Mutating a minibinder against bacterial thioredoxin

The target was bacterial thioredoxin.

Target sequence: MRKIILALSLLASCALAELKWAPSYDAALAQAKKEKKKVMVMLSKEGCPACEYMSDIVFEEKMVVSEVEKSYVPVHIDVHNDFVPEGLGYIGTPTFHFLDASGKKLGRYDGGANVPTFMGVLGKYKK

Starting minibinder sequence: DPDFDSMDLQEIFEYLLELGEQEGLTEEEADRILDEFLDEKGPEYEDNKKDYKDDFREYLRKKRA

The two are predicted to dock like this:
């Protein structure tokens, strides 16, 4: 029982380090409107090394998770398995689209980024 | 013209925006028209980036005509 509780606590600690992705693009817009945040869309696909780097390294950093969740509602779209909303075009993956709560485009970032670079990208659109 | 095979995705995106600006568009107009182009054509070029350049130039000409 104690080992199971500790494991759940450890999983909860890891989950707190991870982003809480909105379940859909429309849900992200609604949440952003309610919370007065922006939307960050990550377009990805399976077998994308830069997408894995973002997930495994960049989005594991507490400062990145904190900044995203403070200013944005994140949503993940798999371009092969999910419907990609109009206006969220991509050249390749990952592609990040930043929008206000009405769905107006604020900007985009094409490709993967290390932590310092991605923190700079997040800073551009949060206001 | 630069070789898209030697460029990362952000460099390609910025180059395509510059093509729109060279055609007399504002940065905002170029960004909007590039998004329209990618909505129509993006999935076709996922594994073959070289065709974006020439096809986007043609798209810009059609939009200005």

Every structure and binding outcome here was predicted by computation, and none was measured.

The first mutant carried L9W, in helix 1 of the binder. The starting design could not be placed reliably on the target, so none of its residues had known contacts. Due to L9W, the predicted interaction was undermined. The placement stayed uncertain, leaving no contacts to explain why the larger aromatic side chain fared worse than leucine.

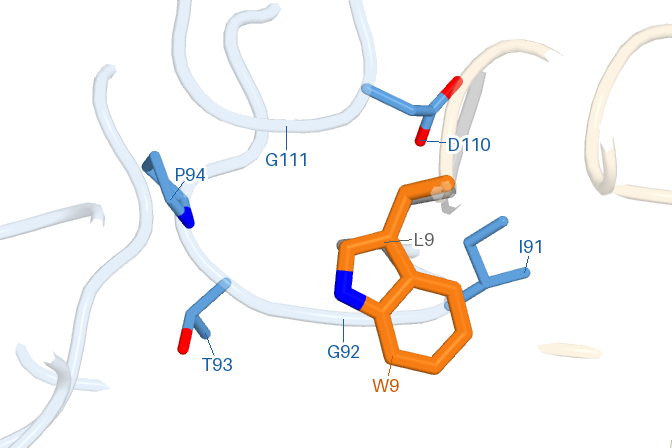
L9W near target I91, T93 and D110, with the old side chain gray, the new one orange and target residues blue. In every panel, a dashed line is a polar contact in that particular model; the discussion ignores those that don't recur across predictions.

The next mutant combined F13W in helix 1, D35E in helix 2 and D47T in a loop. Introduced into the binder, these gave a predicted affinity that was roughly conserved. No dependable binding mode emerged, and the starting sequence remained the working design.

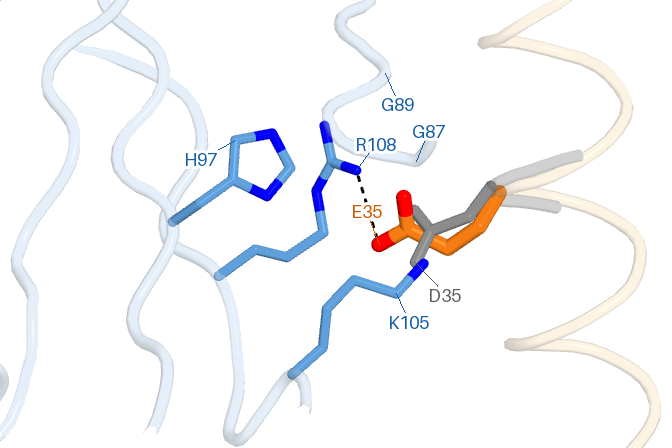
D35E with target G87, G89, H97, K105 and R108.

S6F replaced a small polar loop residue with an aromatic one. With S6F, the binder was predicted to grip the target about as well as before. Its position was still unresolved, and the mutation was not kept.

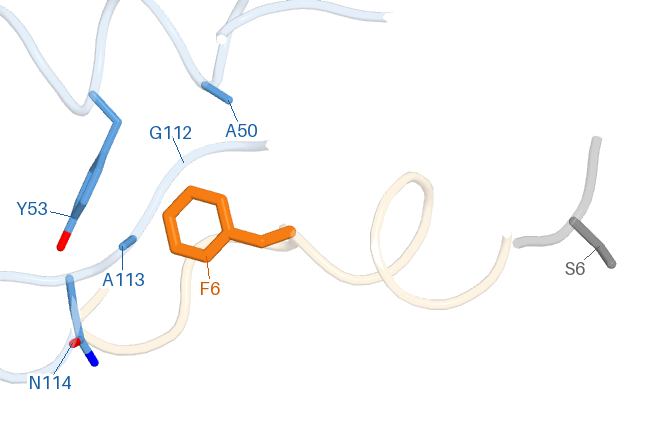
S6F near target A50, Y53 and N114, with the old binder laid onto the new pose.

D35K, D39N and E46A together removed acidic side chains from helix 2. This variant was a worse predicted binder than the working design. The lost negative charge may have mattered, but there was no trustworthy complex in which to check.

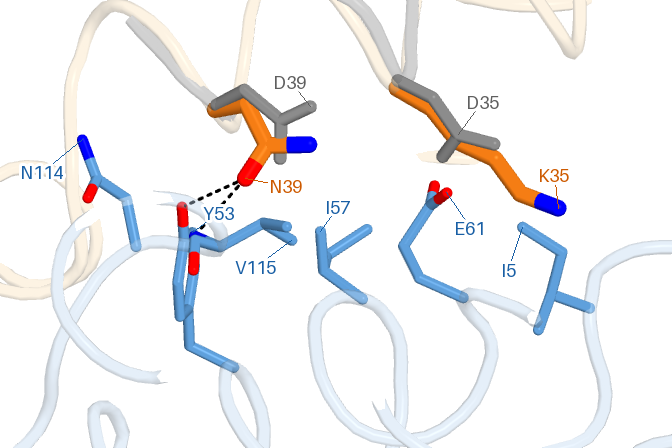
D39N and D35K near target Y53, I57 and E61, with the old binder laid onto the new pose.

L16E, E46D and Y52L altered helices 1, 2 and 3, respectively. Together they made the binder bind worse in the prediction. Its placement remained uncertain, and the loss could not be assigned to any one mutation.

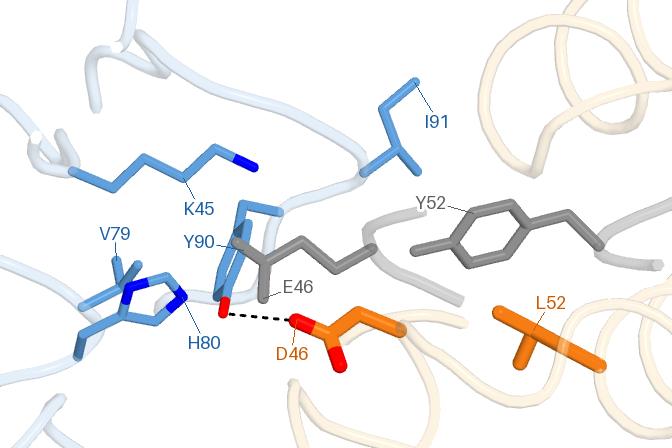
E46D and Y52L with target K45, H80, Y90 and I91.

L9M and Q10D put a flexible hydrophobic residue and a short acid side by side in helix 1. This mutant was expected to bind less avidly than the working design. Again, no reliable contacts were available to explain the result.

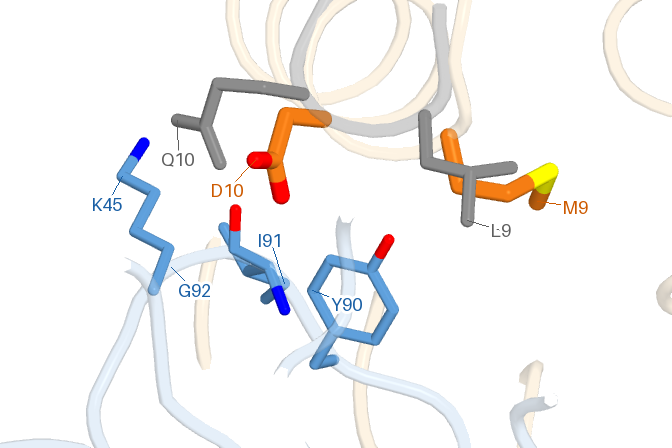
L9M and Q10D near target K45, Y90 and I91, with the old binder laid onto the new pose.

Y52L was then made alone, exchanging a helix 3 tyrosine for a smaller aliphatic residue. Due to Y52L, the predicted interaction was greatly reinforced, and this became the working design. The binder now took a defined position, with L52 just grazing target I91. So light a contact suggests that removing tyrosine's bulk or hydroxyl mattered more than any new packing. The same mutation had earlier accompanied L16E and E46D, so one or both had apparently masked its benefit.

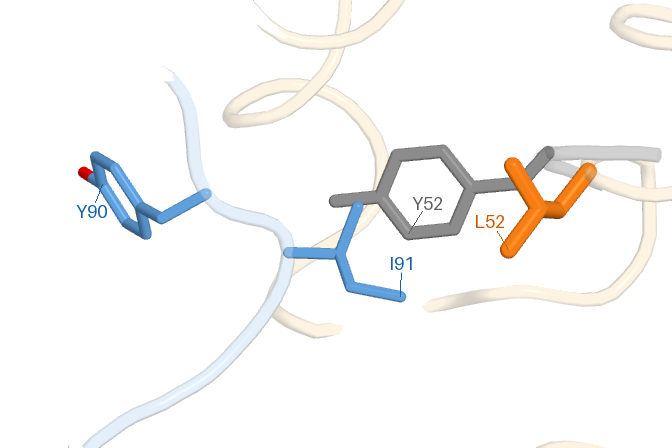
Y52L with target Y90 and I91.

F13I and G42Y came next. Binder F13 had rested against target I91 and D110, while G42 in helix 2 had brushed target Y90 and I91. Introduced together, they severely compromised the predicted affinity. The defined binding mode disappeared. A tyrosine may not have fitted where glycine lay so near the target, although its effect was not separated from that of F13I.

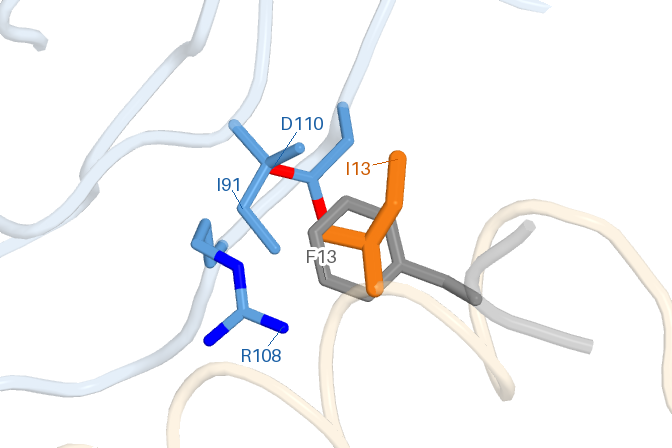
F13I with target I91, R108 and D110.

L38V and Y45V both shortened helix 2 side chains. L38 had packed against target G89 and R108, and Y45 had lightly touched target I91. With these valines, the binder was predicted to grip far worse. It could no longer be placed with confidence. Valine has less reach and, being beta-branched, suits helices poorly, and either property could have contributed.

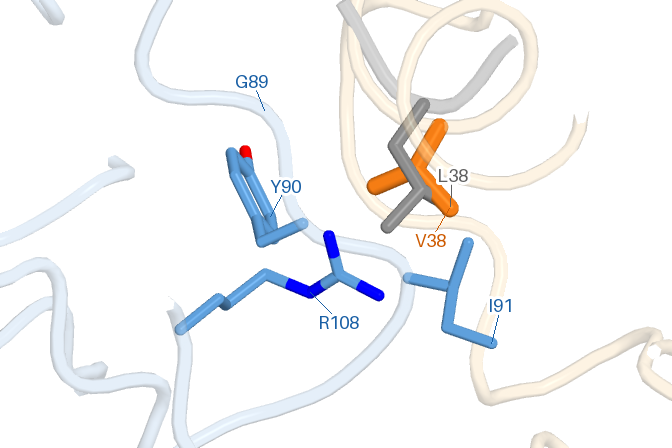
L38V with target G89, Y90, I91 and R108.

Q10Y and F13K changed helix 1, where Q10 had lain against target Y109 and F13 against target I91 and D110. The variant was about as good a predicted binder as the working design and was not kept. Y10 only skimmed target Y109 and D110, while K13 packed against D110. Lysine's long, positively charged side chain plausibly suited that acidic neighbor, so a ring at position 13 appeared dispensable in this pairing.

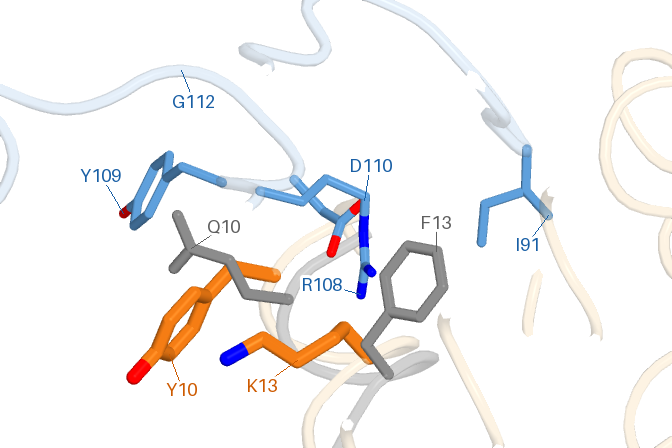
F13K and Q10Y with target I91, R108, Y109 and D110.

R32E and D39A both fell in helix 2. R32 had made no lasting target contact, whereas D39 had packed against target G87, hydrogen-bonded to the backbone of target G89 and formed a salt bridge with target K105. The pair made the binder bind better in the prediction, and both were carried forward. E32 found no steady partner, and A39 kept only the G87 contact. Polar contacts must repay the cost of stripping water from a charge, so a small, helix-favoring alanine may have been the better bargain. The charge reversal at position 32 could also have helped.

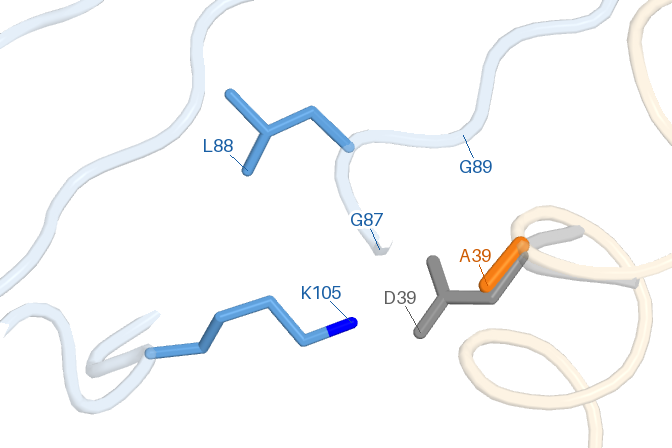
D39A with target G87, L88, G89 and K105.

K53R exchanged basic residues at a helix 3 position with no persistent target contact. The mutant was expected to bind much as the working design did, and was set aside. R53 likewise stayed off the target. Elsewhere, binder Q10 gained a hydrogen bond to target Y109, without evident benefit.

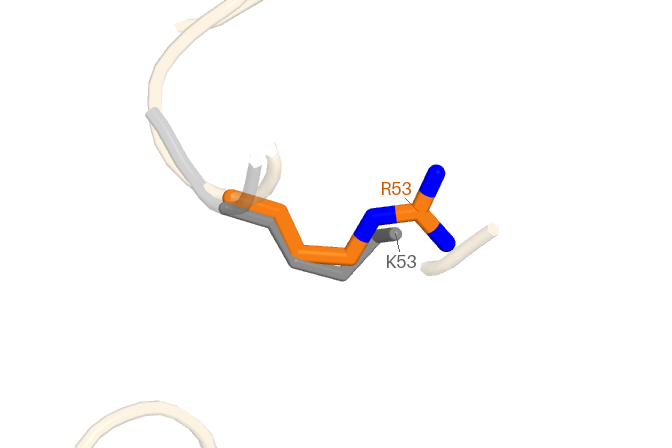
K53R, with no target residue close enough to draw.

S6F, D8S and T26S changed loop residues that had no steady hold on the target. Due to these mutations, the predicted interaction was reinforced, and all three entered the working design. The new residues also lacked stable contacts, but the interface shifted. Binder Q10 gained a backbone-to-backbone hydrogen bond with target D110, and binder I12 and L52 packed against target I91. Meanwhile, binder F13 lost its packing with target I91, binder L38 its packing with target G89, and binder D31 its salt bridge to target R108. The loops probably acted indirectly, by adjusting how the helices sat. No single mutation could be credited, and S6F alone had made little difference in the starting design.

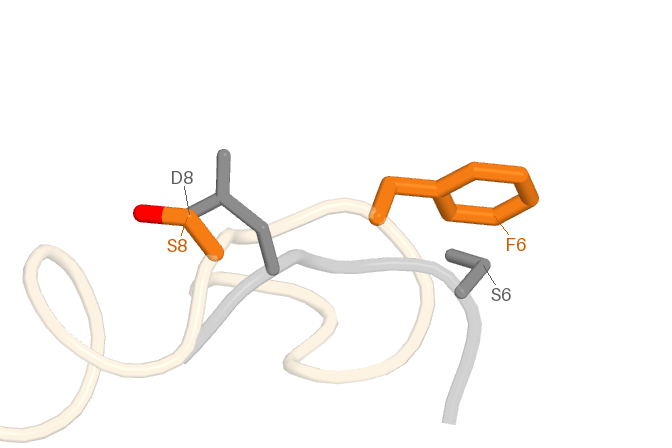
S6F and D8S, with no target residue close enough to draw.

L17V shortened a helix 1 residue that had not steadily touched the target. Introduced into the binder, it gave a sharply compromised predicted affinity. V17 also stayed off the target, yet the preceding shift largely reversed. Binder F13, D31 and L38 recovered their earlier contacts, while the Q10 backbone bond to target D110 was lost, along with the packing of I12 against target I91 and of F13 against target R108. Leucine likely supported the binder's own core and held helix 1 in position.

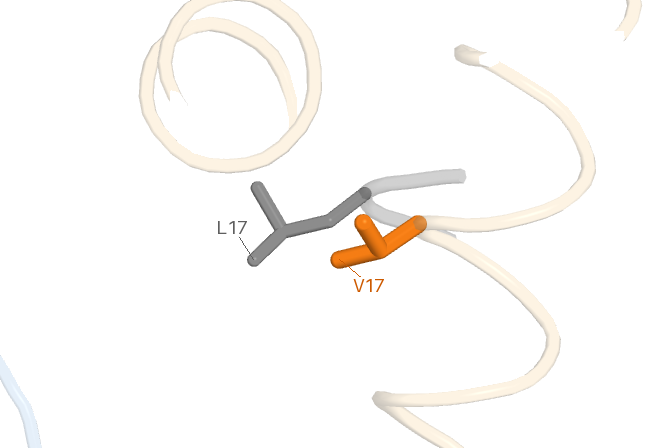
L17V, with no target residue near enough to show.

D31E lengthened a helix 2 acid that had no stable target partner in the working design. With D31E, the binder was predicted to grip about the same, so aspartate stayed. E31 only just reached target K124, consistent with a conservative change at the rim of the interface.

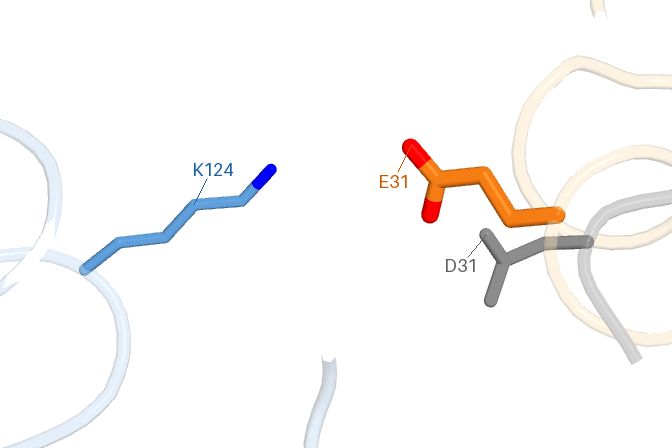
D31E with target K124.

L38R, A39K and L52R replaced binder residues that had packed against target R108, G87 and I91, respectively. This variant was a far worse predicted binder than the working design. No reliable placement survived. Long cationic side chains probably suited neither the hydrophobic I91 nor the basic K105 and R108 of the target, though their separate effects were unknown.

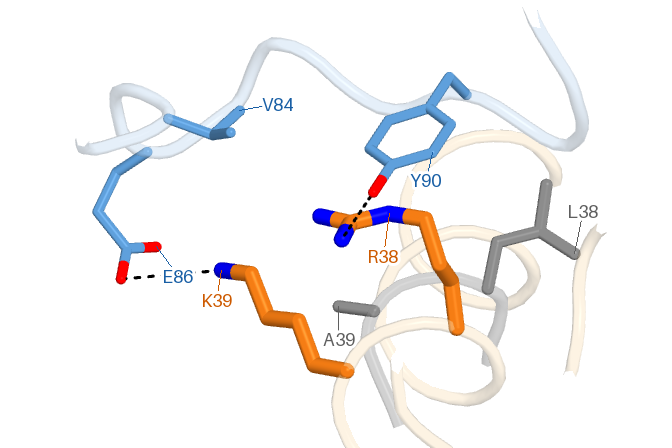
L38R and A39K near target V84, E86 and Y90, with the old binder laid onto the new pose.

D1E at the binder's N terminus and E14D in helix 1 swapped acids at positions without lasting target contacts. They made no appreciable difference to predicted binding and were not kept. Neither new residue engaged the target, and the unchanged charge presumably helped make the swaps harmless.

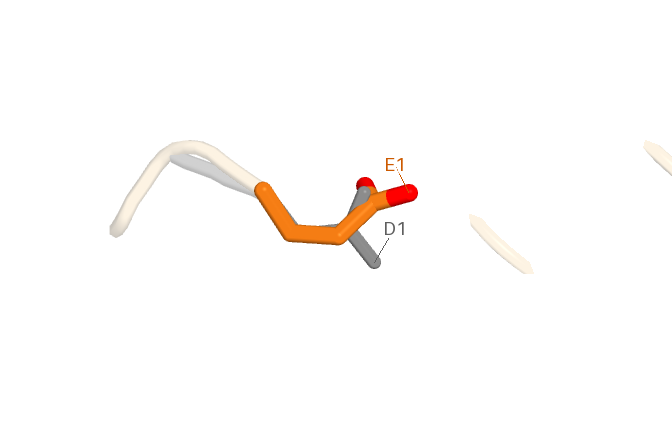
D1E, with no target residue near enough to show.

Q10D was paired with L38M. Binder Q10 had packed against target Y109 and shared a backbone hydrogen bond with target D110, while L38 had leaned on target R108. The mutant was expected to bind less avidly than the working design. M38 spread across target G89, Y90, I91 and R108, but D10 merely brushed target D110, and binder L9 lost its packing with target I91, T93 and D110. Contacts gained between binder F13 and target I91, binder D31 and target R108, and binder E46 and target H80 did not compensate. Loosening the start of helix 1 seemingly cost more than the other contacts returned.

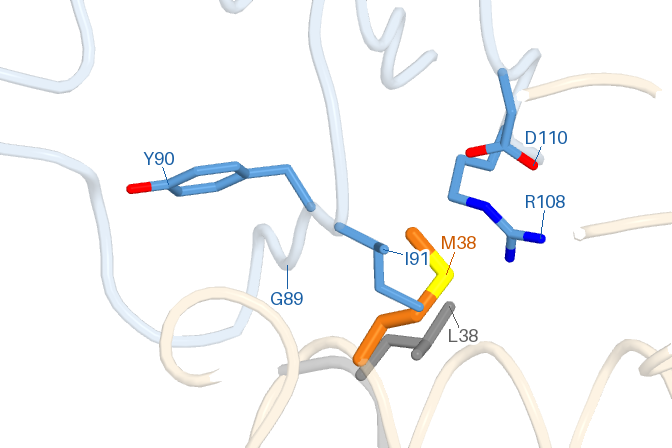
L38M with target G89, Y90, I91, R108 and D110.

The best design overall carried S6F, D8S, T26S, R32E, D39A and Y52L. It had a confidently modeled interface and was predicted to bind far better than the start.

Final sequence: DPDFDFMSLQEIFEYLLELGEQEGLSEEEADEILDEFLAEKGPEYEDNKKDLKDDFREYLRKKRA

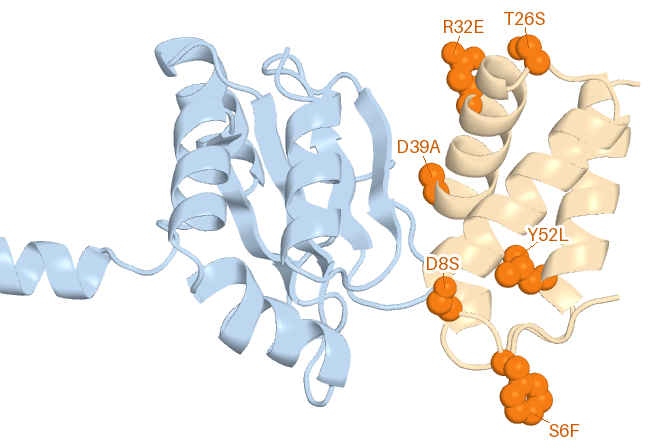
The final complex, with the target pale blue, the binder pale orange and side chains that differ from the start as orange spheres.

The predictions favored a binder that surrounded target I91 with aliphatic side chains, supplied by L9, I12 and L52, while binder K49 packed there and hydrogen-bonded to its backbone. Leucine in place of tyrosine at position 52 was the only gain traced to a single mutation. Along the target strand from R108 to D110, the favored design placed Q10, F13 and L38, although tyrosine at 10 with lysine at 13 was tolerated. Binder A39 offered a small side chain to target G87, and binder P43 rested on target Y90. Acids met the target's basic residues, with binder D35 bridging to K105 and R108, and binder E46 pairing with K45 and hydrogen-bonding to H80.

The predictions disfavored tryptophan at binder position 9 in the starting design, and valine at position 17 even though it lay off the interface. On the weaker evidence of combined mutations, they also argued against aspartate at 10, bulk at 42, replacing L38, stripping the acids from 35 and 46, and putting positive charges at 38, 39 and 52.